Design review: a 65-residue minibinder against a Mycolicibacterium cyclase

The most distinctive feature of this site is a single tryptophan on a strand, a broad aromatic surface beside a methionine and a short, mostly nonpolar loop. Next to it are helices that carry both greasy residues and arginines. The target is a cyclase from Mycolicibacterium, and the sequence used may be only one domain of it. The structures and the outcomes below were all computed by a structure prediction model, and no experiment has tested them.

Target sequence: MIGGESLMADEVTDGSGERSVSVRTTISASAERVWSLISDVELLPRFSEELLSVAWIGDDRGLGARFTGTNFHPAMGQWTTQCQITQYMPPTLFGWSVGDPALPAARWRFDVLAVTSSSCVLSQTAELGPGRSGVTMLIDRDPAKANQVIAGRLDQFRTNMHATVVGIKELAEAAAIDETGPNPGSSP

Starting binder sequence: MITDKEYKKLIKQYKKRFGKPPKPFMKAFKKLSPKNQKKFVELFEENPEGAPEAFFIFVKFGLDD

A model of the two together, with the target as the first chain:
């Protein structure tokens, strides 16, 4: 049964005020293999055009561990966020808050559902708020544009999230050891 | 282009909150029009943590008055 773990794959609907977006994919690899990739946050920049790098702060891993993300876009260059792991249940749930975990700018999570010993469903979900962010700054400036701002930011998230789950799928399904030595040029 | 004083102030505020600005940020900021440089500074003074995201959305979706 897939429905019990399925988050909505649908995008934000116009005018609804929804503040979240989810994507999902099936992966022909074990949940544990997928977990090893998604919980290695320093790997995530390989899949996202917005995210340049991630660095753990200190040696803690798991619940409460912190990391920074360095983001890029052509109009701004770079900016940095601080994140903290707020959901951690290997191999099924890995989530973090952006900014203050008591009142985060956004919450992100991966969900992994094993289907067989060698297959699973990976979902990623992003949720805006409830704390302050660049989105809330623009909404405060012009509340009449709130739906446009939210939908636009969630659409940007969806694009990056799709690339991320597809990238994780490809890496998890690849026979990486069978590629002779390190070879970043092996691509489809 | 914003003035040298305004630029130095932005860089000092950035350093205080985030450490040294990375080269890609400095290059991108210098390529902005004077209107957009002033807009970024305005957002940054309001909320340094949210300003890059707000500015990105603002420019991408053409939310000028």
């Amino acid at each position: 049964m897939i429905g019990g773990e399925s988050l909505m794959a649908d995008e934000v609907t116009d005018g609804s005020g929804e503040r979240s977006v989810s994507v999902r994919t099936t992966i022909s690899a074990s949940a544990e293999r997928v977990w090893s990739l998604i919980s290695d946050v320093e790997l995530l920049p390989r899949f996202s055009e917005e995210l340049l790098s991630v660095a753990w702060i200190g040696d803690d891993r798991g619940l409460g561990a912190r990391f920074t993300g360095t983001n890029f876009h052509p109009a701004m260059g770079q900016w940095t966020t601080q994140c903290q792991i707020t959901q951690y249940m290997p191999p099924t749930l890995f989530g973090w808050s952006v900014g203050d975990p008591a009142l985060p700018a956004a919450r992100w999570r991966f969900d992994v559902l094993a289907v067989t010993s060698s297959s699973c469903v990976l979902s990623q979900t992003a949720e805006l708020g409830p704390g302050r962010s660049g989105v809330t700054m623009l909404i405060d400036r012009d509340p009449a544009k709130a739906n446009q701002v939210i939908a636009g930011r969630l659409d940007q998230f969806r694009t990056n999230m799709h690339a991320t789950v597809v990238g994780i799928k490809e890496l998890a399904e690849a026979a990486a050891i069978d590629e002779t030595g390190p070879n970043p040029g092996s691509s489809p | 282009m914003i003035t040298d004083k305004e630029y130095k102030k932005l860089i000092k505020q950035y350093k205080k909150r985030f450490g040294k600005p990375p080269k890609p940020f400095m290059k991108a900021f210098k390529k902005l029009s004077p209107k957009n440089q002033k807009k970024f500074v305005e957002l940054f003074e309001e909320n340094p943590e949210g300003a890059p995201e707000a500015f990105f959305i603002f420019v991408k979706f053409g939310l000028d008055d």

The tryptophan is W79 of the target, and the methionine is M76. Around them lie H73, the loop residues P74 and A75, and G77 and Q78. The helical side of the site offers G134, V135, M137, L138 and R141, then Q148, G152, R153 and Q156 further along.

The starting binder met this surface mainly with its fourth helix, residues P52 to F61. There E53 made a salt bridge with target R153 and a side-chain hydrogen bond to the backbone of G134, while A54 and I57 rested against the nonpolar helix face. F25, F40 and F55 gathered around M76. Helix 3 added L43 and E46 against M137. K39 sat near target R141 with the same charge.

Each trial below was compared with the parent, meaning the best design up to that moment. A substitution was carried forward only if it was predicted to improve on that parent.

1. Once E53->D was made, the binder was predicted to grip the target more loosely than the parent did. E53 sits near the start of helix 4, where it paired with target R153 and hydrogen-bonded to the backbone of G134. Aspartate keeps the negative charge but is one carbon shorter, so it may not have reached both partners. The model gave no placement it trusted for the variant, so its new contacts cannot be read. The parent stayed as it was.

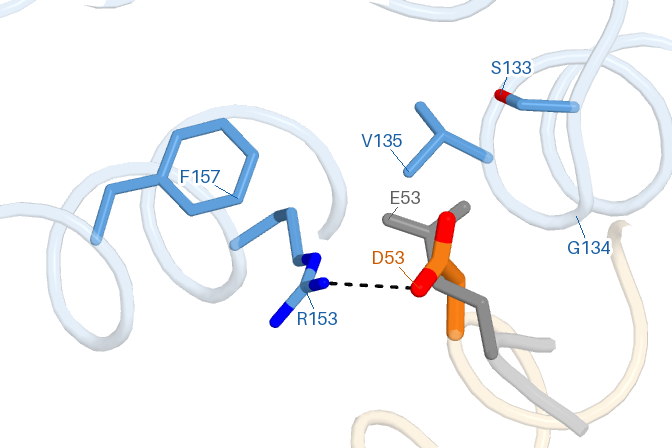
E53->D, with the old side chain in gray, the new one in orange and target residues in blue, including G134 and R153. These views use one predicted model apiece and draw its polar contacts as dashes; the text goes by what most predictions agree on, which may be fewer bonds.

2. The A54->K variant was predicted to show weaker binding than the parent. A54 is the next residue along helix 4, and its small methyl group lay against target G134, M137 and L138. Lysine put a long, charged chain where a small nonpolar one had been, which probably suited neither the space nor the greasy neighbors. Again the model settled on no reliable arrangement, and the substitution was dropped.

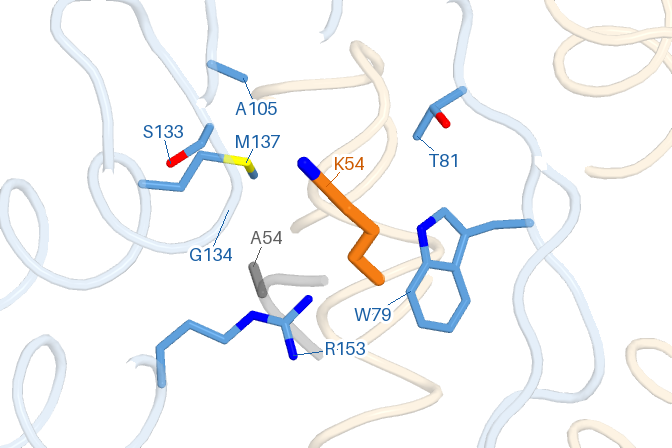
A54->K, laid onto the earlier design's pose, near target G134, M137 and R153.

3. So here's the deal with the F55->V variant: it was predicted to bind the target worse. F55, also on helix 4, covered target M76 with its aromatic ring. Valine is still hydrophobic but much smaller and not aromatic, so it likely covered less of that methionine. The variant's own position could not be predicted with confidence, which leaves this as an inference from size. F55 remained in the parent.

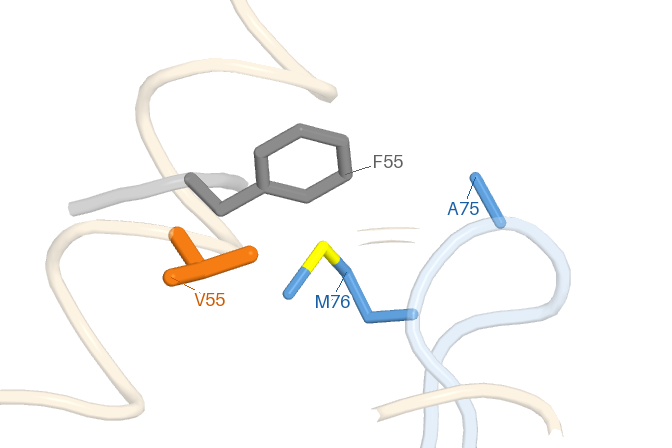
F55->V beside target A75 and M76.

4. Here is the call for A28->D: predicted binding was down. A28, on helix 2, had only a light touch on the target, near P74, A75, M76 and G77. Aspartate brought a negative charge to a stretch with no charged side chain to pair with it, a plausible cost even at the edge of the interface. No dependable pose came back to show where the new side chain went. Alanine was kept.

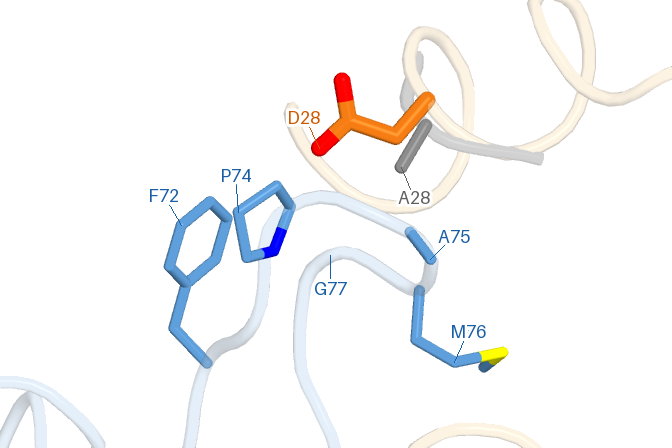
A28->D, laid onto the earlier design's pose, near target P74, A75, M76 and G77.

5. P24->F made predicted binding weaker. P24 opens helix 2 and had no lasting contact with the target in the parent. Phenylalanine is larger and aromatic, yet the old contacts do not say why adding it should hurt, and the model offered no trustworthy new ones. The result is best taken as a caution about this position, without a mechanism. The parent did not change.

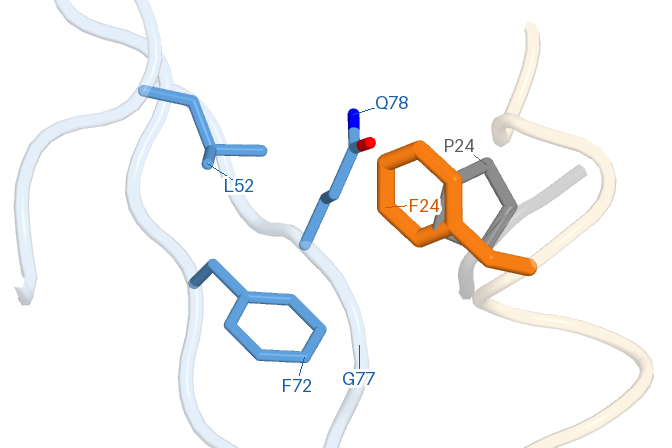
P24->F, laid onto the earlier design's pose, near target L52, F72, G77 and Q78.

6. The A54->S mutant was expected to bind the target less avidly than the parent. This was a second test of A54, the helix 4 residue resting on target G134, M137 and L138. Serine is close to alanine in size but adds a polar hydroxyl, which may have been unwelcome against the methionine and leucine. That reading also fits the lysine variant, which was polar as well as large. The model was unsure of this pose too, and alanine stayed.

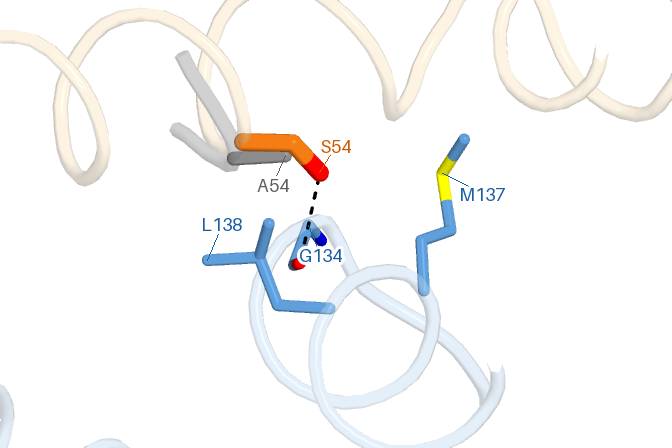
A54->S beside target G134, M137 and L138.

7. Once F61->L was made, the binder was predicted to grip the target more tightly than the parent did. F61 lies at the far end of helix 4, against target G152 and Q156, and leucine kept both of those contacts. Other binder residues shifted: F18 now reached Q78 and W79, and P24 reached P74, while E46 left M137, E53 no longer packed against R153 and F56 let go of Q156. Leucine is smaller than phenylalanine and still nonpolar, so it may have let the binder settle slightly differently, though the contacts alone do not prove that. F61->L was carried forward into the new parent.

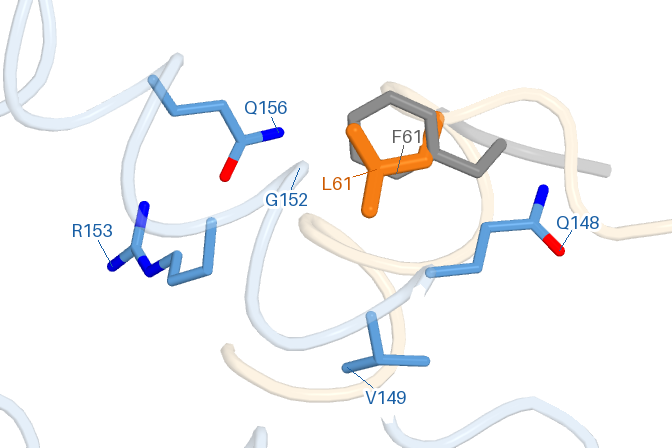
F61->L near target Q148, V149, G152, R153 and Q156.

8. The L43->M variant was predicted to show stronger binding than the parent. L43, on helix 3, lay against target M137 and R141. Methionine held both and added L138, and in the loop before helix 2, P22 came to rest on G77. A longer, flexible, nonpolar side chain probably followed this helix face better than the branched leucine. The parent now carried F61->L and L43->M.

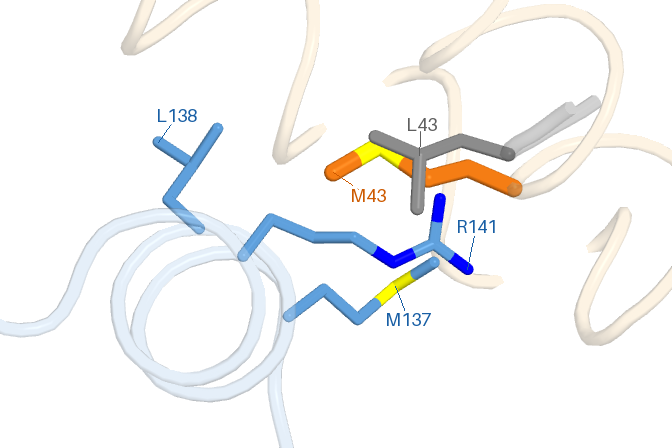
L43->M against target M137, L138 and R141.

9. So here's the deal with the E53->W variant: it was predicted to bind the target worse. In this parent E53 touched W79 and G134, hydrogen-bonded to the backbone of G134 and formed a salt bridge with R153. Tryptophan kept only the contact with W79. R17, P22 and F40 each picked up a new contact, but Y14 lost its hydrogen bond to the backbone of Q78. The likeliest cost was the lost charge pairing with R153. With the aspartate result, this suggested that position 53 needs both the charge and the length of glutamate. The parent was unchanged.

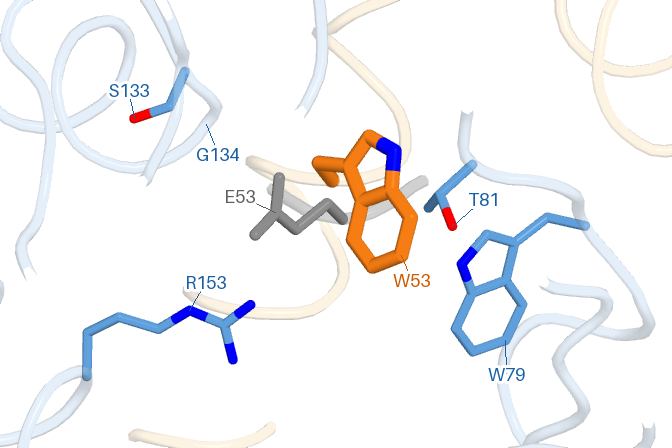
E53->W near target W79, S133, G134 and R153.

10. Here is the call for P52->L: predicted binding was flat. P52 begins helix 4 and sat on target W79, and leucine did the same. Around it, contacts were traded: K39 and E49 formed hydrogen bonds to the target backbone at R141 and T80, and E46 paired with R132, while Y14 lost its bond to the Q78 backbone, F18 left Q78 and E42 gave up its salt bridge with R141. These gains and losses may roughly have cancelled. With no predicted advantage, the substitution was not carried forward.

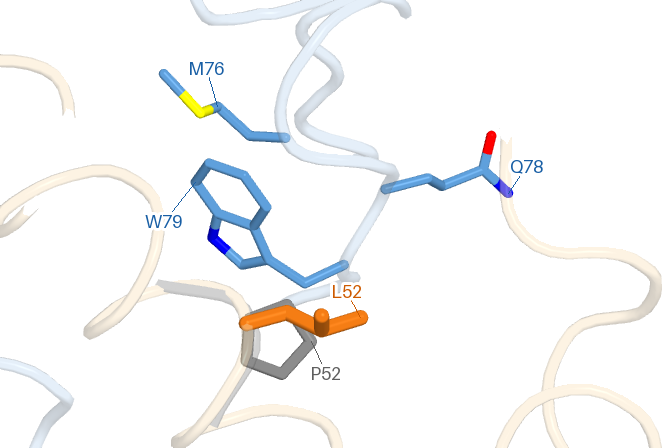
P52->L near target M76, Q78 and W79.

11. F56->M made predicted binding stronger. F56, in the middle of helix 4, had touched target E50, H73, M76 and W79. Methionine kept H73 and W79, gave up E50 and M76, and reached Q156. Y14 and F18 then moved onto M76, and F25 onto A75, at the price of the Y14 hydrogen bond to the Q78 backbone and two packing contacts elsewhere. A slimmer side chain here may have left M76 free for those neighbors. F56->M joined the parent.

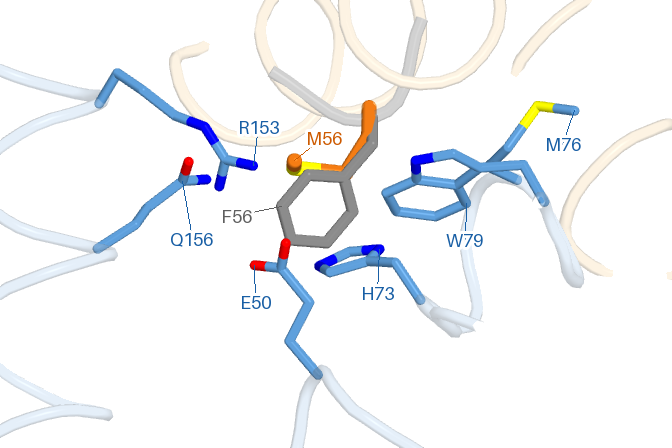
F56->M near target E50, H73, M76, W79 and Q156.

12. The M26->V mutant was expected to bind the target more avidly than the parent. M26 is on helix 2, and neither it nor the valine that replaced it had a steady contact with the target. The interface therefore does not explain the gain. An effect within the binder itself is possible, but nothing here shows one. The substitution was kept, and the parent now held F61->L, L43->M, F56->M and M26->V.

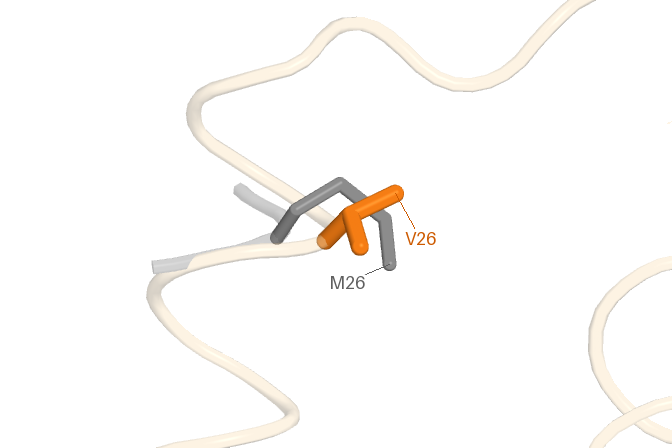
M26->V, with no target residue close enough to be drawn.

13. Once P52->L was made again, this time on the newer parent, the binder was predicted to grip the target far more loosely than the parent did. P52 now touched both M76 and W79, and leucine kept only W79. Y14 and F18 also came away from M76, and the F25 side chain left A75, although a backbone hydrogen bond formed between F25 and A75 and E46 paired with R132. The same substitution had been neutral earlier, so its cost seems to depend on the surroundings, perhaps because more of the binder now relied on M76. Proline stayed.

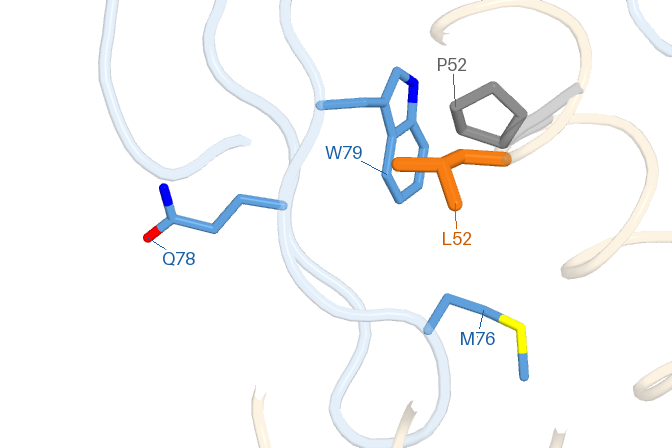
P52->L on the later parent, near target M76, Q78 and W79.

14. The M56->Y variant was predicted to show much weaker binding than the parent. Tyrosine touched E50, H73, M76 and W79, the same four residues that phenylalanine had met just before it was replaced, and lost Q156. Y14 and F18 let go of M76 and F25 of A75, while Y14 regained its hydrogen bond to the Q78 backbone. The likely problem was a bulky ring taking the space on M76 that its neighbors had been using. Methionine was retained.

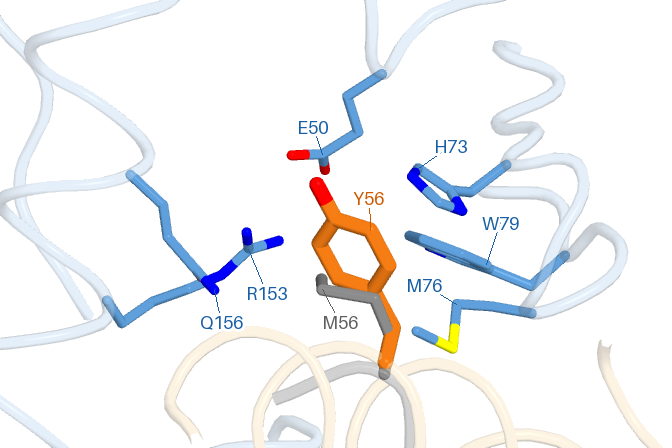
M56->Y near target E50, H73, M76, W79 and Q156.

15. So here's the deal with the I57->E variant: it was predicted to bind the target far worse. I57, on helix 4, was nestled against target V135, L138 and R153. Glutamate might have paired with R153, but it also set a charge against valine and leucine, and that burden probably dominated. The model could not place the variant reliably, so the actual contacts are unknown. Isoleucine was kept, and the parent stood.

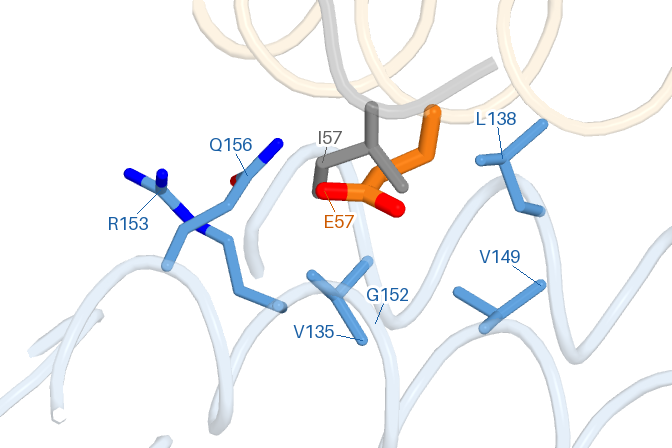
I57->E near target V135, L138, R153 and Q156.

The best design overall was therefore the parent that emerged from trial 12, the starting binder with M26->V, L43->M, F56->M and F61->L. It was predicted to bind far better than the start.

Final binder sequence: MITDKEYKKLIKQYKKRFGKPPKPFVKAFKKLSPKNQKKFVEMFEENPEGAPEAFMIFVKLGLDD

In its modelled complex, Y14, F18, F25, F44, P52 and F55 all met target M76. E53 held R153 and the G134 backbone, E42 and E46 both paired with R141, and D65 paired with K145.

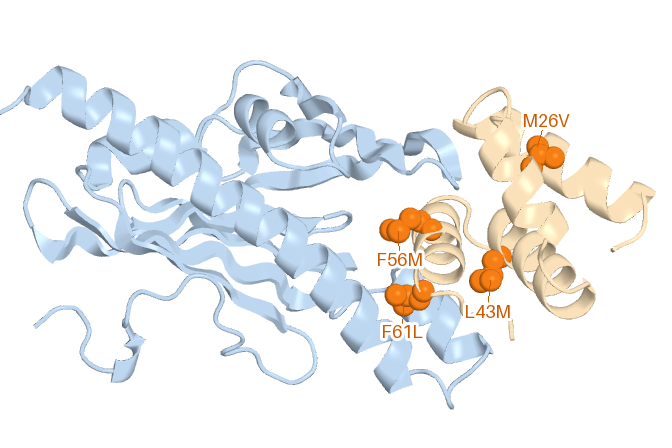
The whole final complex, with the target in pale blue, the binder in pale orange and the side chains that differ from the start as orange spheres.

What this target wants from a binder, as far as the predictions go, is a helix that combines one well-placed acid with snug nonpolar side chains. At position 53 they favor glutamate, since both a shorter acid and an uncharged aromatic did worse beside R153 and G134. At position 54 they favor alanine over serine or lysine, which points to a small, nonpolar residue against G134 and L138. Position 57 seems to want a hydrophobic side chain facing V135 and L138, and a negative charge there should be avoided.

Around M76 and W79, the predictions favor large hydrophobic coverage shared among several residues. F55 should keep its size. Position 56 did best with flexible methionine, and aromatic rings there did worse in both comparisons. Proline at 52 is the safer choice, since leucine was neutral in one setting and very costly in another. On the helical side, methionine at 43 was favored over leucine against M137 and R141, and leucine at 61 over phenylalanine beside G152.

Some lessons are thinner. A negative charge at position 28 and a large ring at position 24 were both disfavored, each on a single trial, and the benefit of valine at 26 has no explanation at the interface. The acids facing R141 and K145 look sensible by charge, but no trial changed them, so their worth remains an expectation.